Side-chain changes in a nanobody designed against a carotenoid oxygenase family protein

The target was a carotenoid oxygenase family protein from Synechococcales.

Target sequence: GERCCEFATVHPRRQGRRHRCVWMAVAQRETGNGPLQAIEKLDMDTGRRWTWSAAPRGFVSEPVLVPHPHNAAEDAGWILSLVWNGARRASDVVILRAGDLQLQAVLRLPLAVPHGLHGSWSRRDITPPAP

Starting nanobody, numbered sequentially along the chain: QVQLQESGGGLVQPGGSLRLSCAASGRTFSSYGMGWFRQAPGKGREFVASIGWDGGETDYTDSVKGRFTISRDNAKNTMYLQMNNLKPEDTATYYCARNGSYLTISSEEDVDHWGQGTQVTVSS

Structure prediction before any mutation:
Amino acid sequence: GERCCEFATVHPRRQGRRHRCVWMAVAQRETGNGPLQAIEKLDMDTGRRWTWSAAPRGFVSEPVLVPHPHNAAEDAGWILSLVWNGARRASDVVILRAGDLQLQAVLRLPLAVPHGLHGSWSRRDITPPAP
Amino acid sequence: QVQLQESGGGLVQPGGSLRLSCAASGRTFSSYGMGWFRQAPGKGREFVASIGWDGGETDYTDSVKGRFTISRDNAKNTMYLQMNNLKPEDTATYYCARNGSYLTISSEEDVDHWGQGTQVTVSS
Repeated sequence: GERCCEFATVHPRRQGRRHRCVWMAVAQRETGNGPLQAIEKLDMDTGRRWTWSAAPRGFVSEPVLVPHPHNAAEDAGWILSLVWNGARRASDVVILRAGDLQLQAVLRLPLAVPHGLHGSWSRRDITPPAP
Repeated sequence: QVQLQESGGGLVQPGGSLRLSCAASGRTFSSYGMGWFRQAPGKGREFVASIGWDGGETDYTDSVKGRFTISRDNAKNTMYLQMNNLKPEDTATYYCARNGSYLTISSEEDVDHWGQGTQVTVSS
């Protein structure tokens, strides 16, 4: 769309190939420049969009797709994003269902993590930070 | 498309209790923080309590701490405010509020949808 967006992500098995689904970080406002506060999914075949927003006090980072281990559908799995949580003045990791962006979990970190770090999915388990 | 409907208000004696409910329409109730505000006649609307998207974080204005409890049942798309040991200064119209995001509400600027309000009157 016309909304400011960055960090488009597709299913790993579809990188460099035809893909239907794209996830990206977008500004909350539909026009103009603004901070990235929402995650958007676009179905490129239908033009359908889904949006999950952390506005007004949350700021999102690059979405990372975690594919579903047992479902090969392009939009099966989860989207992870690091969110600056202005209410806590610390970072969260949000976990969204990839297909419809329904919020599934929030992992609260005890400190702020700078945005701009490029992340990727790891198949290793991730240990939560100690409080 | 989102509608918030409060219920449970009424007249109660000092020291009494009421439980307010806020029923939300829409498919994504569990993605949003929620809260309660109140407005006494002749005064501005003030924050009362908030609860995070999953019920894990709560916050209260100082004058109600220990007496009011906010909760939510995401399966029923409903938020509650249990008000105990009510005082005349609790008399107000109480409004259900939804945050535009999963975060807790700290001010009116966080609210993207308001209910129509329910009256609570505490009088001897």

All structures and effects on binding described here were predicted by computer, and none was measured.

The first variant carried S31V in CDR1, where the binder's Ser31 had formed a hydrogen bond with target Gln102. The change was predicted to be tolerated, with no clear gain. Valine only grazed target Gln102 and Leu103, and the neighboring binder Ser30 also lost its bond to Gln102. These polar contacts apparently contributed little, and the starting sequence remained the working design.

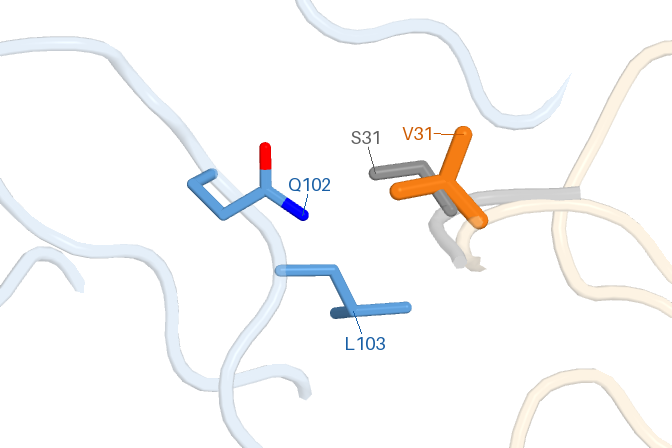
S31V near target Gln102 and Leu103, with the old side chain in gray, the new one in orange and target residues in blue. Here and below, any dashes link polar atoms that lie close in one sampled model; the description keeps to bonds found in a majority of the models.

In CDR3, S101G removed a side chain from a residue that lay against target Ala54 and hydrogen-bonded to the backbone of target Ala55. The variant ranked level with the working design and was not retained. Glycine bonded to Ala55 through its own backbone, which may explain why the serine hydroxyl was dispensable.

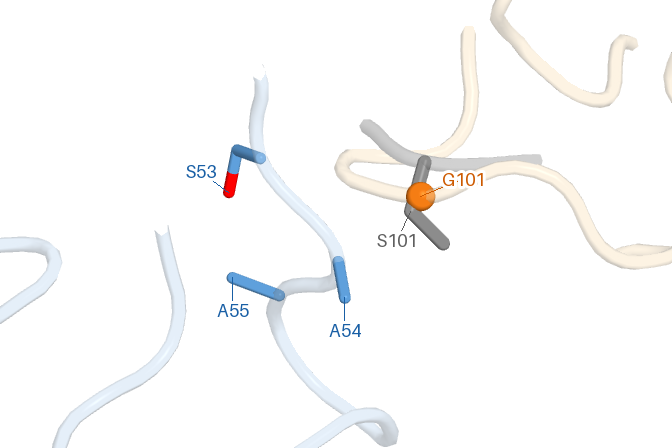
S101G beside target Ser53, Ala54 and Ala55.

W53F altered a CDR2 tryptophan that rested on target Leu103, Gln104, Ala105 and Val106. This change was predicted to stabilize the complex and entered the working design. Phenylalanine kept only the contacts with target Leu103 and Val106, and binder Ser30 lost its bond to Gln102. The smaller ring may have fitted these aliphatic side chains more comfortably, although the contacts alone did not explain the gain.

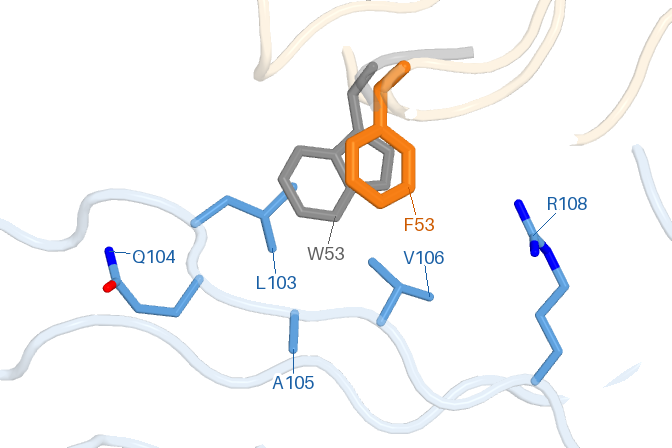
W53F with target Leu103 through Val106 and Arg108.

The binder's own Leu103, in CDR3, sat against target Arg57, Asn85 and Ala87 when L103Q was tested. The result was computed to be unfavorable, and leucine stayed. Glutamine touched Asn85 and hydrogen-bonded to it, but lost Arg57 and Ala87. A new polar bond was probably poor compensation for the lost nonpolar packing.

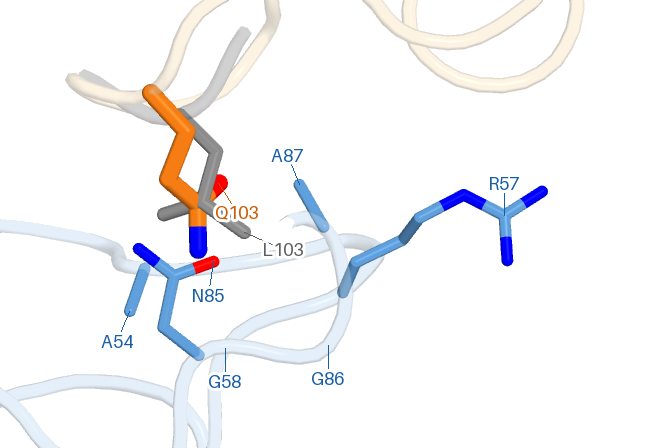
L103Q among target Arg57, Asn85 and Ala87.

L103D placed a negative charge at the same site, again replacing the leucine that contacted target Arg57, Asn85 and Ala87. The variant ranked lower and was set aside. Aspartate gained a hydrogen bond to Asn85 and a salt bridge to target Arg108, but it also came close to the like-charged target Asp92. Repulsion, lost packing and the cost of stripping water from a carboxylate may together have outweighed the new bonds.

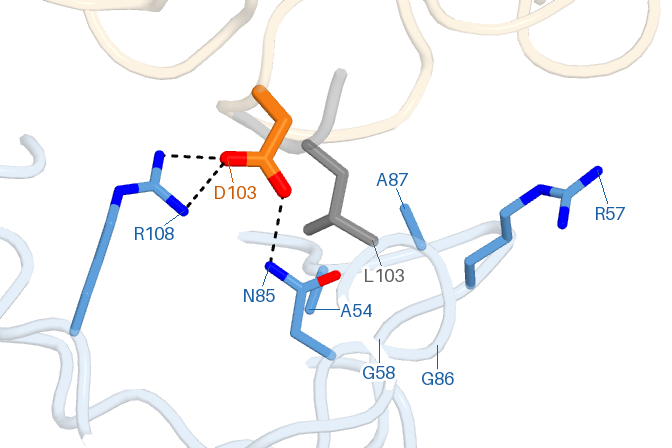
L103D with target Arg57, Asn85, Ala87 and Arg108.

G100N added a side chain to a CDR3 glycine that only brushed target Ser53 and Ala55. Its computed effect was neutral, so the working design was unchanged. Asparagine hydrogen-bonded to Ser53 and the backbone of Ala55, while binder Glu57 formed a salt bridge with target Arg88. Such bonds may simply have replaced those that the same groups would make with water.

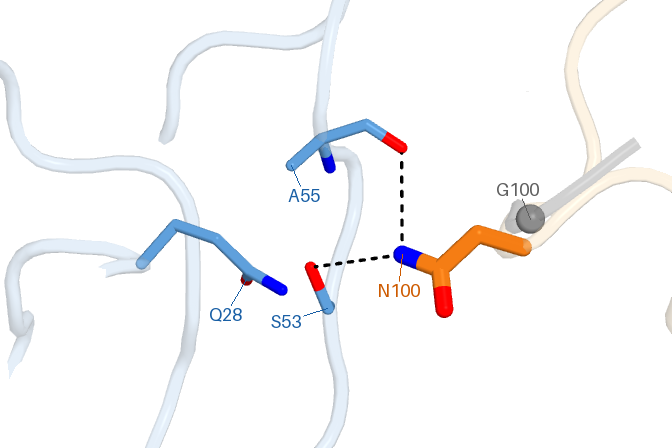
G100N near target Gln28, Ser53 and Ala55.

The pair T28V + G100N combined that change with one in CDR1. Binder Thr28 had made marginal contact with target Gln102, as Gly100 had with target Ser53 and Ala55. Together the changes were predicted to be tolerated but no better, and neither was kept. Val28 had no lasting partner, and Asn100 bonded only to the Ala55 backbone. Position 28 seemed too peripheral for this exchange to matter.

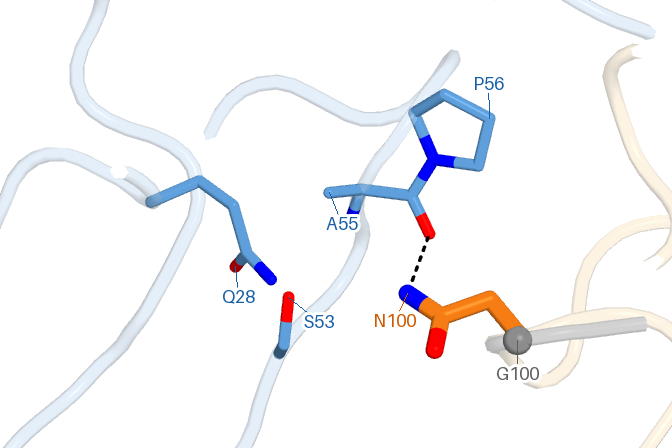
G100N from the T28V + G100N variant, with target Gln28, Ser53, Ala55 and Pro56.

G52D + S106R changed CDR2 and CDR3 together. Binder Gly52 had no persistent contact with the target, whereas binder Ser106 hydrogen-bonded to target Arg57. The pair was predicted to stabilize the complex substantially, and both changes joined the working design. Asp52 formed a salt bridge with target Arg108. Arg106 lay along target Arg57 and Ala87 and bonded to the Ala87 backbone, while binder Ser107 took up a hydrogen bond to Arg57. Charge pairing and added packing could both have helped, but neither change was tested alone.

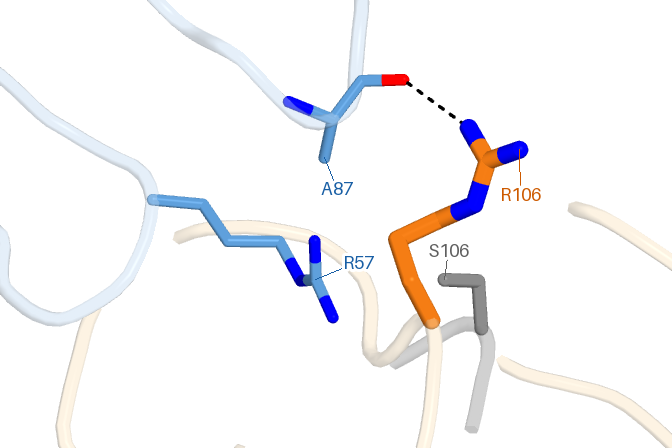
S106R from the G52D + S106R variant, with target Arg57 and Ala87.

In T28K + L103F, the binder residues replaced were the threonine at the fringe of target Gln102 and the leucine against target Arg57, Asn85 and Ala87. This combination was predicted to be damaging and was not adopted. Lys28 remained as marginal as threonine, whereas Phe103 kept the leucine's partners and added target Ala54 and Gly58. A rigid ring may have been awkward here despite its wider reach, although an effect of the lysine could not be excluded.

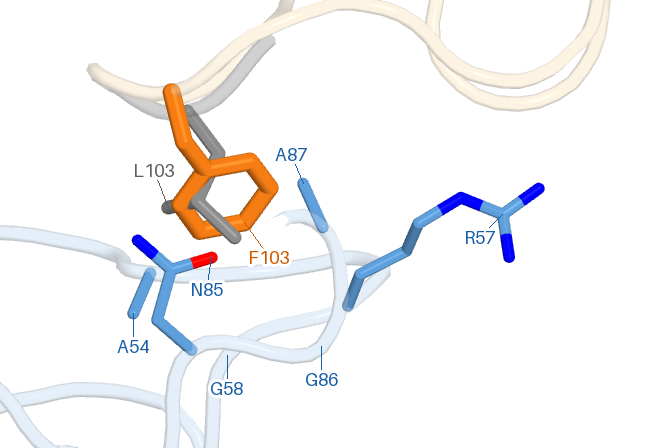
L103F from the T28K + L103F variant, with target Ala54, Arg57, Gly58, Asn85 and Ala87.

F53V exchanged the binder's aromatic ring on target Leu103 and Val106 for a short, branched side chain. The change was predicted to destabilize the complex, so phenylalanine was retained. Valine reached target Leu103 but not Val106, and a new contact between binder Tyr102 and target Val83 did not make up the difference. With tryptophan also ranking below phenylalanine, this patch appeared to suit an intermediate size.

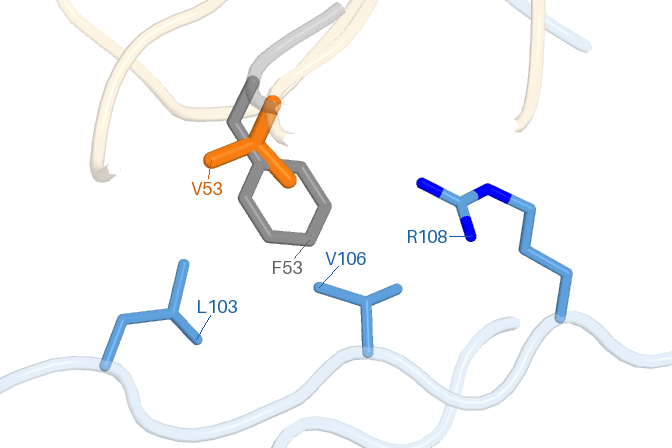
F53V facing target Leu103, Val106 and Arg108.

With L103M, the binder leucine contacting target Arg57, Asn85 and Ala87 became methionine. The change was computed to be favorable and was carried into the working design. Methionine preserved those contacts and extended to target Gly58. Its unbranched, flexible chain probably followed the surface more closely than leucine, without the polarity of glutamine and aspartate or the bulk of phenylalanine.

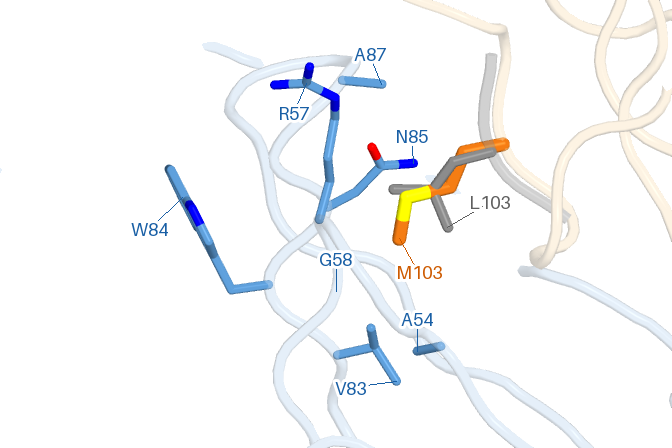
L103M among target Arg57, Gly58, Asn85 and Ala87.

N99G affected a CDR3 asparagine with no consistent target contact. The ranking hardly moved, and asparagine was kept. Glycine likewise had no partner, but other contacts shifted: binder Thr104 gained a backbone hydrogen bond to target Arg57, Ser107 lost its bond to that residue, and Arg106 lost its packing against Arg57 and Ala87. The loop seemed able to hold this region in more than one way.

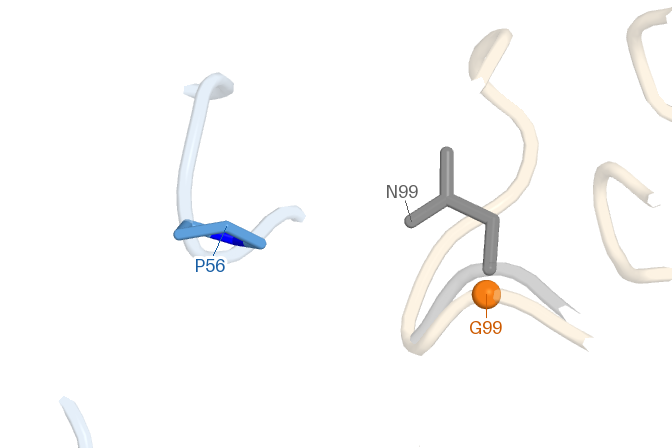
N99G near target Pro56.

R106L removed the positive charge from the binder residue lying against target Arg57 and Ala87. It was predicted to be tolerated without benefit, leaving arginine in place. Leucine covered the same residues, which suggested that whatever arginine contributed here came from its hydrocarbon portion more than from its charge.

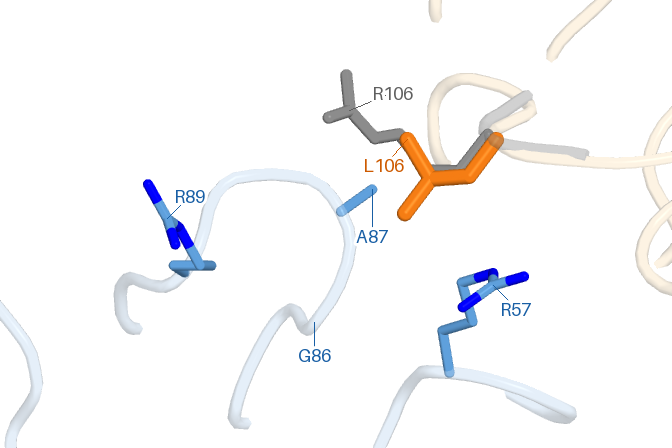
R106L with target Arg57, Gly86, Ala87 and Arg89.

G100D introduced a carboxylate at the binder glycine that skimmed target Ser53 and Ala55. The variant ranked lower than the working design and was dropped. Aspartate found no stable partner. Although binder Thr104 gained a backbone bond to target Arg57, packing was lost between binder Ser101 and target Ala54, Met103 and target Gly58, and Arg106 and target Arg57. Because the similarly sized asparagine had been tolerated in an earlier design, the charge was the likelier cause.

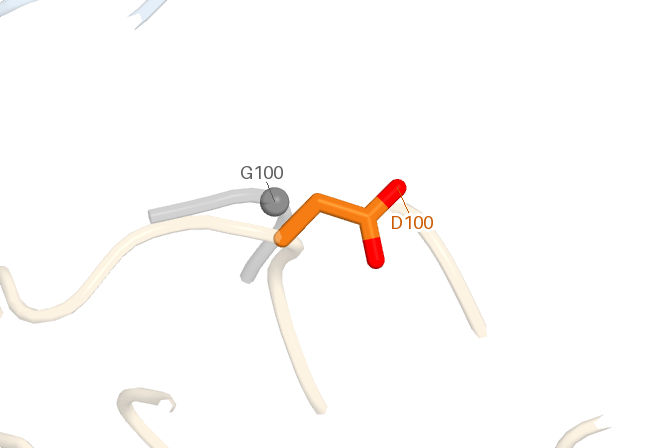
G100D, with no target residue close enough to be drawn.

M103P replaced the binder methionine nestled against target Arg57, Gly58, Asn85 and Ala87. It was predicted to be severely damaging, and methionine was retained. The variant could not be placed reliably on the target, so no new contacts could be assigned. Proline restricts the backbone and lacks an amide hydrogen, and it may have distorted CDR3 next to Tyr102 while also removing the methionine's packing.

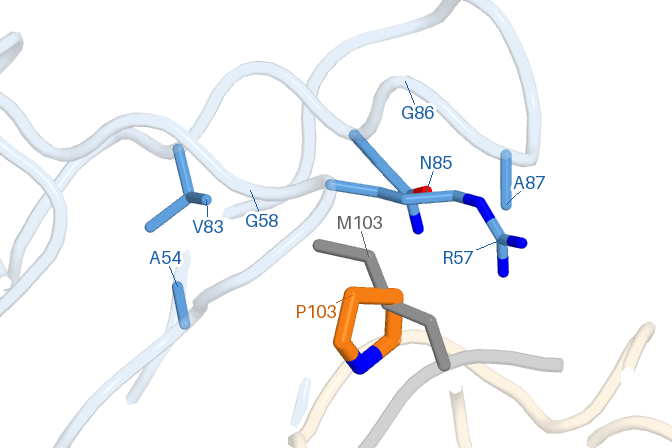
M103P with target Arg57, Gly58, Asn85 and Ala87.

The best design overall carried G52D + W53F + L103M + S106R. It ranked far above the starting nanobody, and its interface was predicted with confidence.

Final sequence: QVQLQESGGGLVQPGGSLRLSCAASGRTFSSYGMGWFRQAPGKGREFVASIDFDGGETDYTDSVKGRFTISRDNAKNTMYLQMNNLKPEDTATYYCARNGSYMTIRSEEDVDHWGQGTQVTVSS

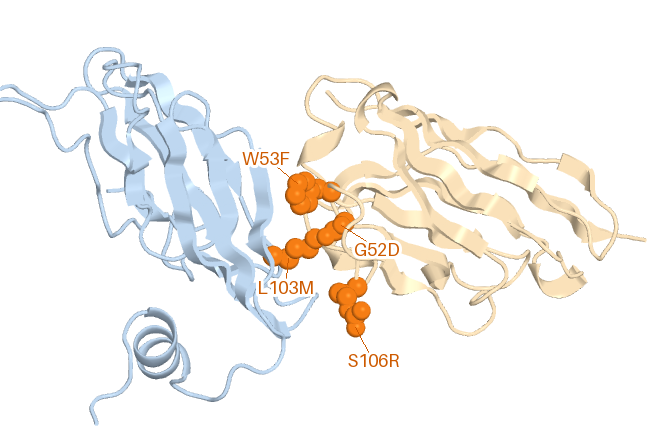
The final complex, with the target in pale blue, the binder in pale orange and side chains that differ from the start as orange spheres.

The predictions favored a binder that covered the target's nonpolar surface with side chains of suitable size. Binder Tyr102, which was never varied, lay against target Trp52, Asp92, Val94, Leu103 and Val106 and hydrogen-bonded to Asp92. Position 53 did best with phenylalanine over target Leu103 and Val106, and position 103 with a flexible, nonpolar methionine against target Arg57, Gly58, Asn85 and Ala87. At position 106, arginine and leucine served about equally in covering Arg57 and Ala87.

Acidic residues were accommodated where they met the target's arginines: binder Asp52 and Asp54 paired with Arg108, and Asp110 paired with Arg57, which also bonded to Ser107. Added hydrogen bonds at position 100 brought no predicted gain, and small changes at positions 28, 31, 99 and 101 mattered little. The predictions argued against tryptophan or valine at position 53, aspartate at position 100, and glutamine, aspartate, possibly phenylalanine and above all proline at position 103.